The target is the alkaline phosphatase synthesis transcriptional regulatory protein SphR, from Eubacteriales.

Target sequence: MDYITKPFVIGALQRKIKAMFAMLEHHKPAKDIYDDGRLFLDFSEQTASLNGKPLTLSPMEYKMLNLFRKNPRQVLTRGQLLEKLWDIDERFVDEHTLTTSISRIRSKIEADGGAPYIKTVYGMGYQWTGGEVK

Starting minibinder: GPSKYEALAEKIQNAAKKYPQLKKADIEAVIDEAGNAVEKRDKNVEKKLDKLYKDLKIDAEDFKKEVVKLAREAMQ

Predicted structure:
């Protein structure tokens, strides 16, 4: 799907055309963006902001956030996170790196003191608590 | 009642109240490292916490000593 930043149709027709392309491409463009009005993450461009202020996240931090936001309400165990991070990047990730990366992510995306995005489930792992309807 | 990991986490959180300089994210990282060490009965828990402190630039040595003690007690 080719995204055009300029408006190229007006009004209801352009909205209908855009909806048709999104439906035909099914899940492609919307799956690379997380936007809940507070935290914005563009996983394709690796850009991020918190309340409109730019955030600097590492490639590993983007990969971890993408895993979490795609698995809302699921407790991801430490073992599952290590396995999935290995599968994505073929990079060896140990439990220490996981712990430090979670801490760095929290320090950045929860810096405004608002509701947490990553909840620790003690003895098990972590859970995404952002962007959920329930 | 709470699991042994929840009990350990609560003890570490209570100890952290004496150290207002600690960030919430750093307290959670210390809890996670200590809990993992207890699960694996890792005799090197102090070395693991030393490394965590260096990587996250945590400045609360007395808190680290309390956590090591709590983790070792939980390993029994």
């Amino acid at each position: 799907m080719d995204y055009i930043t300029k408006p190229f149709v007006i009004g209801a027709l352009q909205r209908k055309i855009k909806a048709m392309f999104a439906m035909l491409e099914h899940h492609k463009p919307a799956k690379d963006i997380y936007d809940d009005g507070r935290l914005f993450l563009d996983f394709s461009e690796q850009t991020a902001s918190l309340n409109g202020k730019p955030l600097t996240l590492s490639p590993m931090e983007y990969k971890m956030l993408n895993l979490f936001r795609k698995n809302p309400r699921q407790v991801l165990t430490r073992g599952q996170l290590l396995e999935k991070l290995w599968d994505i990047d073929e990079r060896f990730v140990d439990e220490h790196t996981l712990t430090t990366s979670i801490s760095r992510i929290r320090s950045k995306i929860e810096a405004d003191g608002g509701a947490p995005y990553i909840k620790t489930v003690y003895g098990m792992g972590y859970q995404w608590t952002g962007g959920e309807v329930k | 009642g709470p699991s042994k990991y929840e009990a350990l986490a609560e003890k570490i959180q209570n100890a952290a109240k004496k150290y207002p300089q600690l960030k919430k994210a750093d307290i959670e990282a210390v809890i996670d490292e200590a809990g993992n060490a207890v699960e694996k009965r890792d005799k090197n828990v102090e070395k693991k916490l030393d490394k965590l402190y260096k990587d996250l630039k945590i400045d609360a040595e007395d808190f680290k000593k309390e956590v090591v003690k709590l983790a070792r007690e939980a390993m029994q």

All structures here are models, so every effect on binding is a prediction rather than a measurement.

## Round 1: position 36

How does the binder's p.Asn36Ala variant compare with the starting design in affinity for the target?

Result: Its predicted affinity matches closely. Asn36, in helix 2, hydrogen-bonds to the target's Glu95, which alanine only grazes. The binder's Glu33 gains a hydrogen bond to the target's His96, perhaps offsetting the loss. The starting sequence remains the working design.

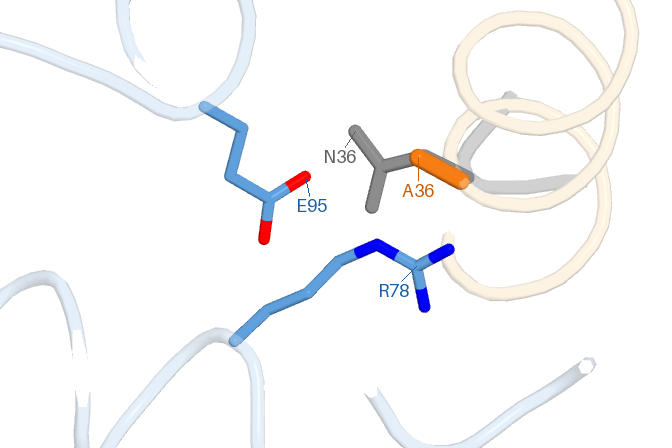
p.Asn36Ala near the target's Arg78 and Glu95, with the old side chain gray, the new one orange and target residues blue. These views use one predicted model apiece and draw its polar contacts as dashes; the description keeps to bonds found in a majority of the models.

## Round 2: position 28

Does p.Glu28Met reduce affinity for the target?

Result: Yes, predicted affinity decreases. Glu28, in helix 2, lightly touches the target's Arg106, Thr120 and Tyr122, and the methionine variant cannot be placed reliably. A carboxylate may suit this polar patch beside an arginine better than a nonpolar chain does. Glu28 stays.

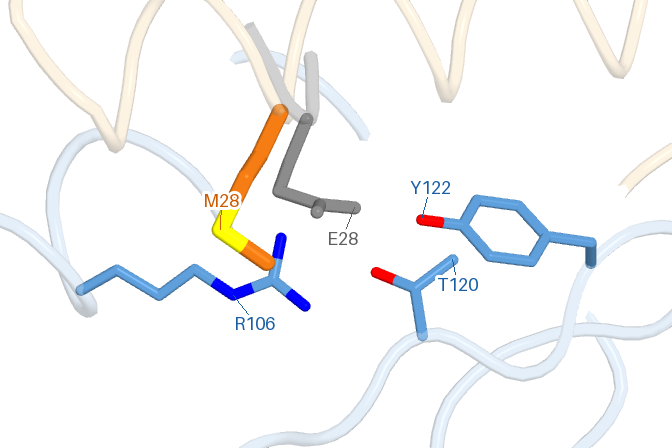
p.Glu28Met with the target's Arg106, Thr120 and Tyr122.

## Round 3: positions 5 and 56

How would p.Tyr5Asp and p.Leu56Lys together change the interaction?

Result: They are predicted to weaken it greatly. Tyr5, in helix 1, rests against the target's Tyr122 and Gly123, while Leu56, in helix 3, lies on the target's Thr100, Ser103 and Arg104. The variant has no dependable binding position. Both mutations put a charge where a largely nonpolar side chain packs, so either could be responsible. Neither is kept.

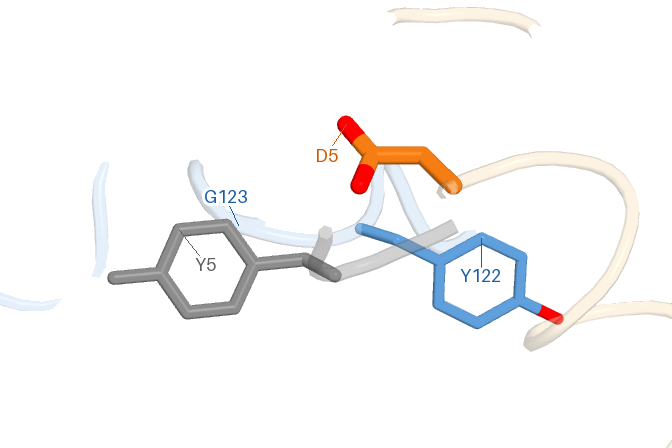
p.Tyr5Asp, laid onto the earlier design's pose, with the target's Tyr122 and Gly123.

## Round 4: positions 29 and 52

How does the variant with p.Ala29Arg and p.Leu52Pro compare with the working design?

Result: It falls far short in predicted affinity. Ala29, in helix 2, brushes the target's Thr99 and Ser103, and Leu52, in helix 3, packs against the target's His96. No convincing complex emerges. Arginine could crowd the interface and proline could disrupt its helix, but their effects cannot be separated. Both are dropped.

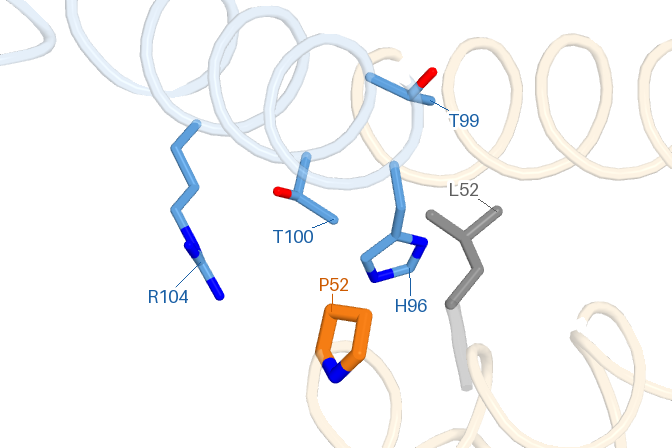
p.Leu52Pro, laid onto the earlier design's pose, with the target's His96, Thr99, Thr100 and Arg104.

## Round 5: position 25

Does p.Ala25Gln reduce affinity?

Result: No, predicted affinity seems steady. This helix 2 position hydrogen-bonds through its backbone to the target's Ser103. Glutamine keeps that bond and reaches the target's Arg106 and Ser107, while the binder's Glu6 loses contact with the target's Tyr122. There appears to be room for a longer side chain, but this one brings no net gain and is not adopted.

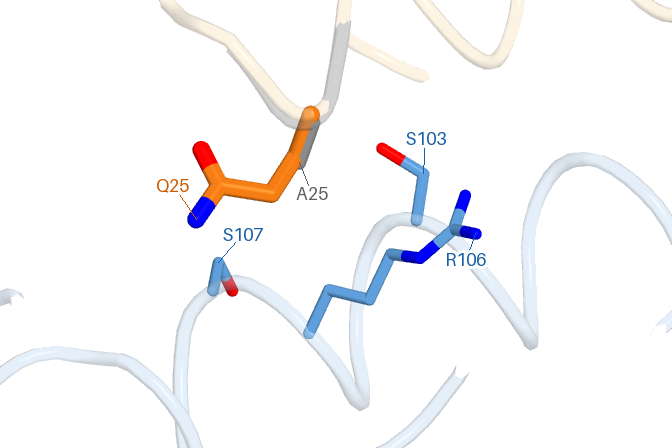
p.Ala25Gln with the target's Ser103, Arg106 and Ser107.

## Round 6: position 52

How would p.Leu52Tyr change the interaction?

Result: It would be expected to weaken it greatly. Leucine fits against the target's His96, whereas the tyrosine variant's placement is uncertain. A rigid ring tipped with a hydroxyl may be too large for the space between helix 3 and the target. Leu52 stays.

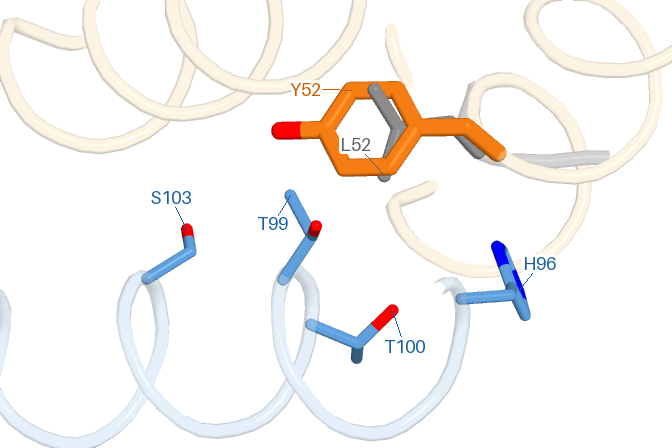
p.Leu52Tyr with the target's His96, Thr99, Thr100 and Ser103.

## Round 7: position 9

How does p.Ala9Gly compare with the working design?

Result: It is a close match in predicted affinity. The methyl group of Ala9, in helix 1, touches the target's Tyr122, and glycine makes no lasting contact. That packing seems to contribute little, perhaps because the binder's Tyr5 and Ile31 also lie against this ring. The working design is unchanged.

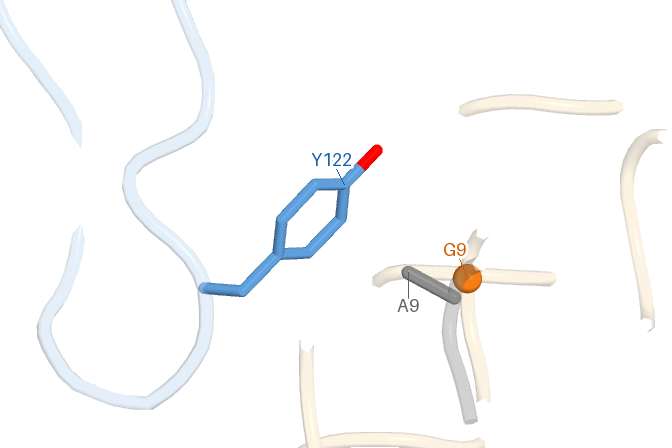
p.Ala9Gly with the target's Tyr122.

## Round 8: position 52

Does p.Leu52Phe reduce affinity?

Result: Yes, computed affinity decreases, though less than with tyrosine. A well-defined contact with the target's His96 again gives way to an uncertain complex. Phenylalanine has no hydroxyl, so the ring itself appears to fit less well than leucine's branched chain. The mutation is set aside.

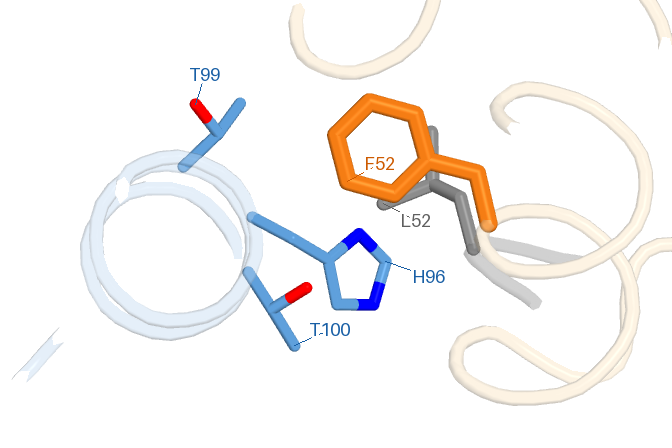
p.Leu52Phe with the target's His96, Thr99 and Thr100.

## Round 9: position 25

How would p.Ala25Phe change the interaction?

Result: It is predicted to strengthen it. The backbone hydrogen bond to the target's Ser103 persists, and the ring spreads over Arg106, Ser107 and Glu110 on the same target helix. Even charged residues have nonpolar stems, and a flat ring probably covers these better than alanine or flexible, polar glutamine can. Phe25 enters the working design.

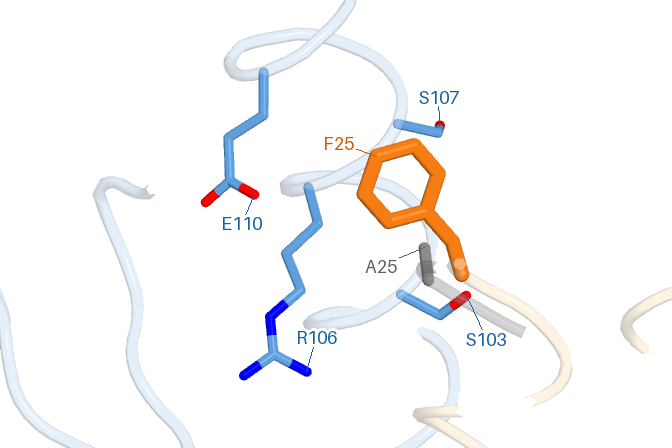
p.Ala25Phe with the target's Ser103, Arg106, Ser107 and Glu110.

## Round 10: positions 33 and 51

How does the variant with p.Glu33Arg and p.Lys51Arg compare with the working design?

Result: Its predicted affinity is far lower. In helix 2, Arg33 keeps glutamate's hydrogen bond to the target's Thr99 and also bonds to and packs against His96. In helix 3, Arg51 keeps lysine's packing on the target's His96, adding a hydrogen bond to it and a salt bridge to Asp94.

Elsewhere, the binder's Glu28 gains a bond to the target's Thr120. The binder's Asp32, however, turns toward the target's Arg78 and Thr99, losing its Arg106 salt bridge, Thr120 hydrogen bond and Tyr126 packing. That rearrangement may outweigh the new contacts. Neither arginine is kept.

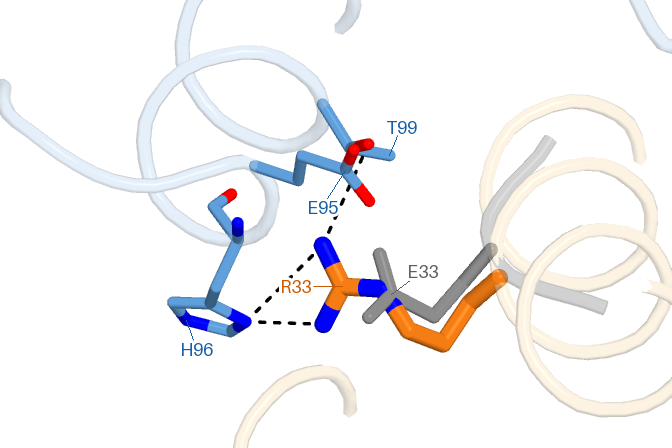
p.Glu33Arg with the target's Glu95, His96 and Thr99.

## Round 11: positions 25 and 36

Do p.Phe25Ala and p.Asn36Leu together reduce affinity?

Result: Yes, predicted affinity decreases. Ala25 retains contact with the target's Ser103 and Ser107 but cannot reach Arg106 or Glu110. Asn36 packs on the target's Arg78 and hydrogen-bonds to Glu95, whereas leucine only rests against Glu95. The binder's Glu33 also loses its bond to the target's Thr99. Given round 9, removing the ring probably matters, though leucine's share is unknown. Both are discarded.

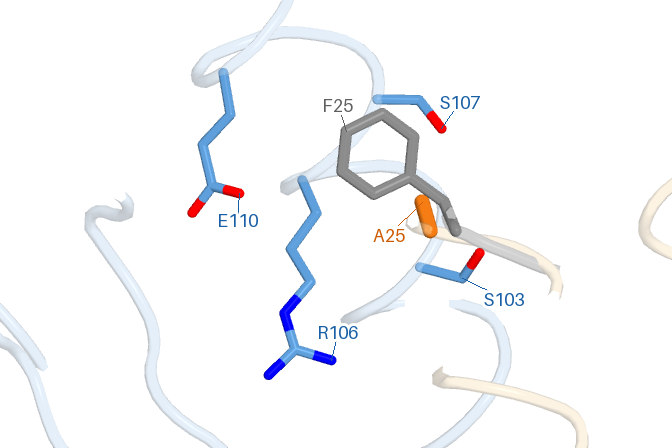
p.Phe25Ala with the target's Ser103, Arg106, Ser107 and Glu110.

## Round 12: position 29

How would p.Ala29Gly change the interaction?

Result: It is expected to weaken it greatly. Both residues only skim the target's Thr99 and Ser103, so local contacts explain little. The binder's Phe25 does lose its backbone bond to the target's Ser103, suggesting that flexible glycine loosens this stretch of helix 2. Ala29 stays.

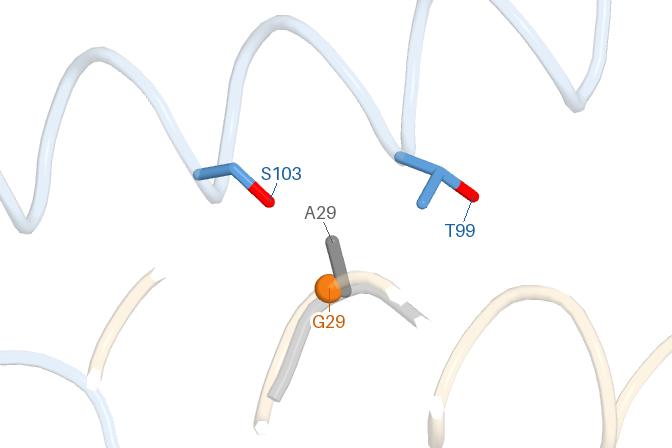
p.Ala29Gly with the target's Thr99 and Ser103.

## Round 13: position 32

How does p.Asp32Asn compare with the working design?

Result: It falls far short in modelled affinity. Asp32, in helix 2, forms a salt bridge with the target's Arg106, hydrogen-bonds to Thr120 and Tyr126, and packs against that tyrosine. With asparagine, the binder finds no reliable position. The two side chains are nearly identical in size, which points to the charged carboxylate as the important feature. Asp32 is retained.

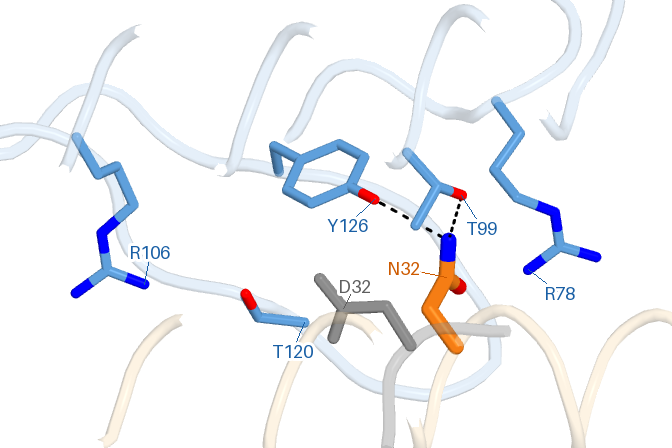
p.Asp32Asn with the target's Arg78, Thr99, Arg106, Thr120 and Tyr126.

## Round 14: positions 36 and 51

Do p.Asn36Ala and p.Lys51Glu together reduce affinity?

Result: No, predicted affinity increases. Ala36 still packs on the target's Arg78 but gives up the Glu95 hydrogen bond. Glu51 lies against the target's His96, as lysine does. The binder's Asp32 gains packing on the target's Thr120, while the binder's Leu56 loses touch with the target's Thr100 and Arg104.

These contacts do not clearly explain the gain. The neutral outcome of round 1 hints at a role for Glu51, but that comparison lacks Phe25, and Glu51 is never tested alone. Both mutations are carried forward.

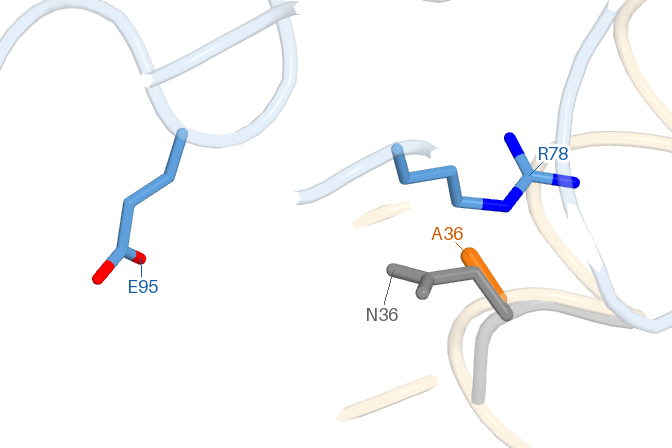
p.Asn36Ala with the target's Arg78 and Glu95.

## Round 15: positions 23 and 39

How would p.Lys23Asn and p.Glu39Val together change the interaction?

Result: They are predicted to strengthen it. Position 23, in a binder loop, makes no persistent target contact with either residue. In helix 2, Glu39 forms a salt bridge with the target's Arg78, while valine instead packs on the target's Gly123. Glycine leaves its backbone accessible, which may suit a compact nonpolar neighbour, though an indirect effect of Asn23 remains possible. Both join the working design.

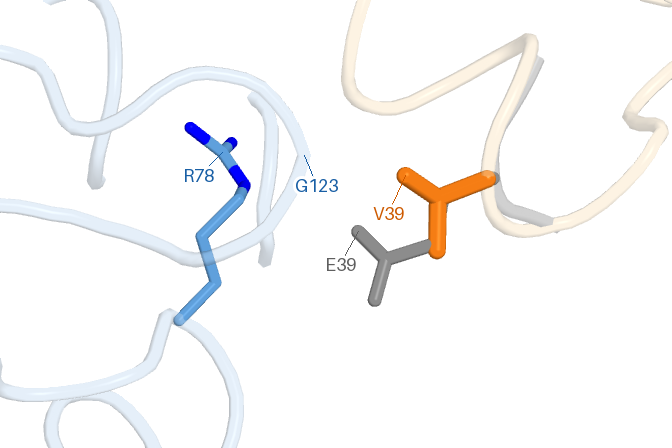
p.Glu39Val with the target's Arg78 and Gly123.

## Round 16: positions 25 and 51

How does the variant with p.Phe25Glu and p.Glu51Ser compare with the working design?

Result: Its predicted affinity is much lower. Phe25 covers the target's Arg106, Ser107 and Glu110, and Glu51 packs on the target's His96, but the variant yields no trustworthy complex. Glu25 would replace the ring with a negative charge near the target's Glu110, and serine may be too short to reach His96. Either could contribute, and neither is kept.

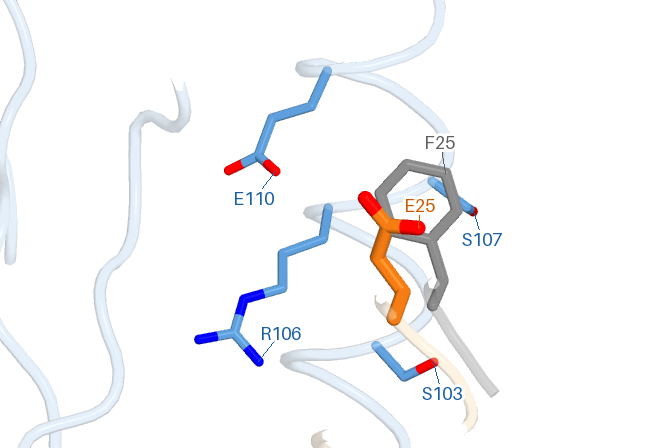
p.Phe25Glu, laid onto the earlier design's pose, with the target's Ser103, Arg106, Ser107 and Glu110.

## Round 17: positions 33 and 36

Do p.Glu33Ile and p.Ala36Ile together reduce affinity?

Result: Yes, computed affinity drops sharply. Ile33 still packs on the target's Thr99 but cannot hydrogen-bond to it, and Ile36 touches the target's Arg78 as alanine does. The binder's Glu28 and Asp32 both lose salt bridges to the target's Arg106.

Glu28 moves away from the target's like-charged Glu110 and bonds to Thr120 and Tyr122, and the binder's Gln13 also bonds to that tyrosine, apparently without making up the loss. As in round 10, a large predicted decline accompanies losing the charge pairing at Arg106. Both mutations are dropped.

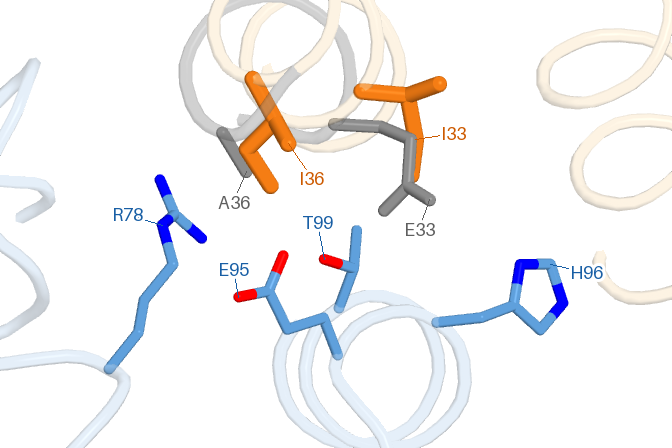
p.Glu33Ile and p.Ala36Ile with the target's Arg78, Glu95, His96 and Thr99.

## Round 18: position 52

How would p.Leu52Asp change the interaction?

Result: It would be expected to weaken it greatly. Leucine's packing against the target's His96 gives way to a complex that cannot be modelled with confidence. Aspartate is short, charged and costly to bury. Together with the aromatic variants, this suggests that the site needs both leucine's shape and its nonpolar character. Leu52 stays.

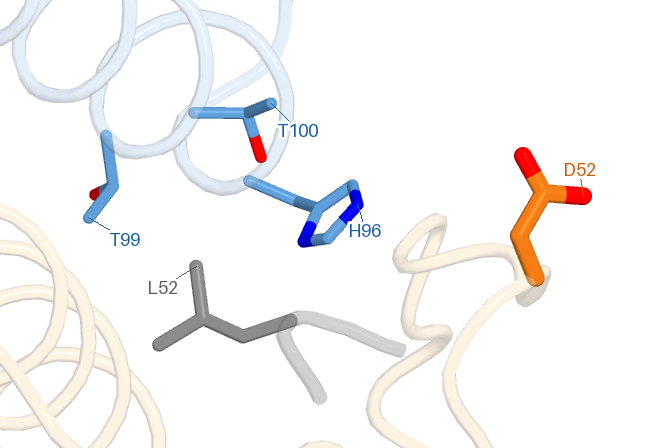
p.Leu52Asp, laid onto the earlier design's pose, with the target's His96, Thr99 and Thr100.

## Round 19: position 39

How does p.Val39Thr compare with the working design?

Result: It falls far short in predicted affinity. Threonine has valine's shape with a hydroxyl in place of one methyl, yet it makes no sustained contact where valine meets the target's Gly123. The binder's Glu6 also leaves the target's Tyr122, and the binder's Glu28 shifts away from the target's Glu110. Nonpolar packing at Gly123 appears to matter, so Val39 remains.

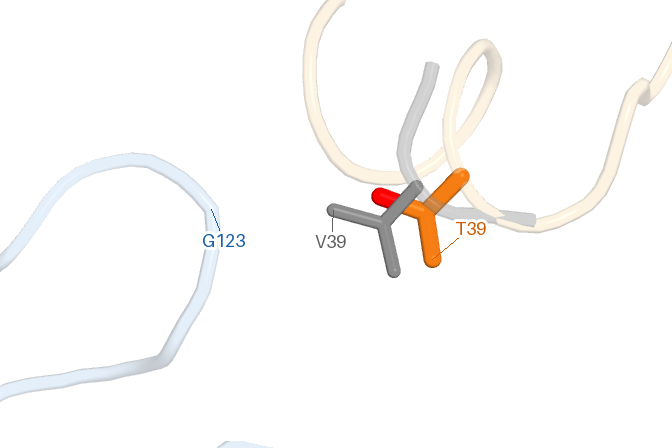
p.Val39Thr with the target's Gly123.

## What the target wants from a binder

The best design comes from round 15 and carries p.Lys23Asn, p.Ala25Phe, p.Asn36Ala, p.Glu39Val and p.Lys51Glu. Its modelled interface is confident, and it is predicted to bind far better than the starting design.

Final sequence: GPSKYEALAEKIQNAAKKYPQLNKFDIEAVIDEAGAAVVKRDKNVEKKLDELYKDLKIDAEDFKKEVVKLAREAMQ

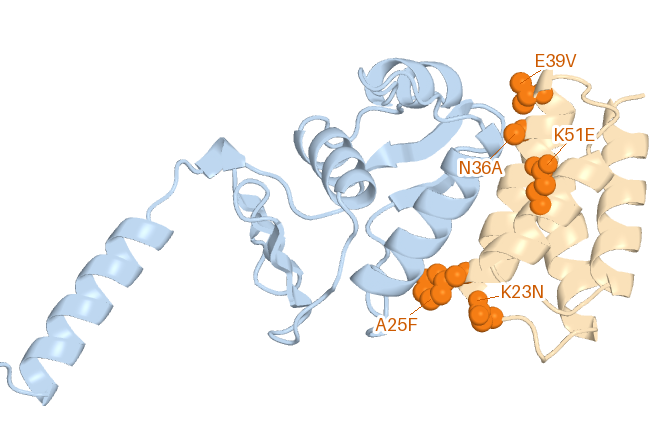
The final complex, with the target pale blue, the binder pale orange and side chains that differ from the start as orange spheres.

The predictions favor an interface centred on the binder's helix 2. It needs a carboxylate at position 32 to engage the target's Arg106, Thr120 and Tyr126, supported by the binder's Glu28. An aromatic ring at 25 suits the target's Arg106, Ser107 and Glu110, and nonpolar valine at 39 suits the target's Gly123. Alanine is preferred to glycine at 29 and is sufficient at 36. The binder's Glu33 bonds to the target's Thr99, and the binder's Lys40 pairs with the target's Glu95, although neither is tested alone.

On the flanks, the models favor leucine at 52 against the target's His96, which the binder's Glu51 and Asp55 also contact. They retain the binder's Tyr5 and Ile31 against the target's Tyr122, and the binder's Leu56 against the target's Ser103, while the methyl group at position 9 seems dispensable.

The predictions argue against neutralizing Asp32 or Glu28, putting glycine at 29, adding a hydroxyl at 39, or placing a ring or negative charge at 52. They also disfavor gaining contacts elsewhere at the cost of the salt bridges to the target's Arg106.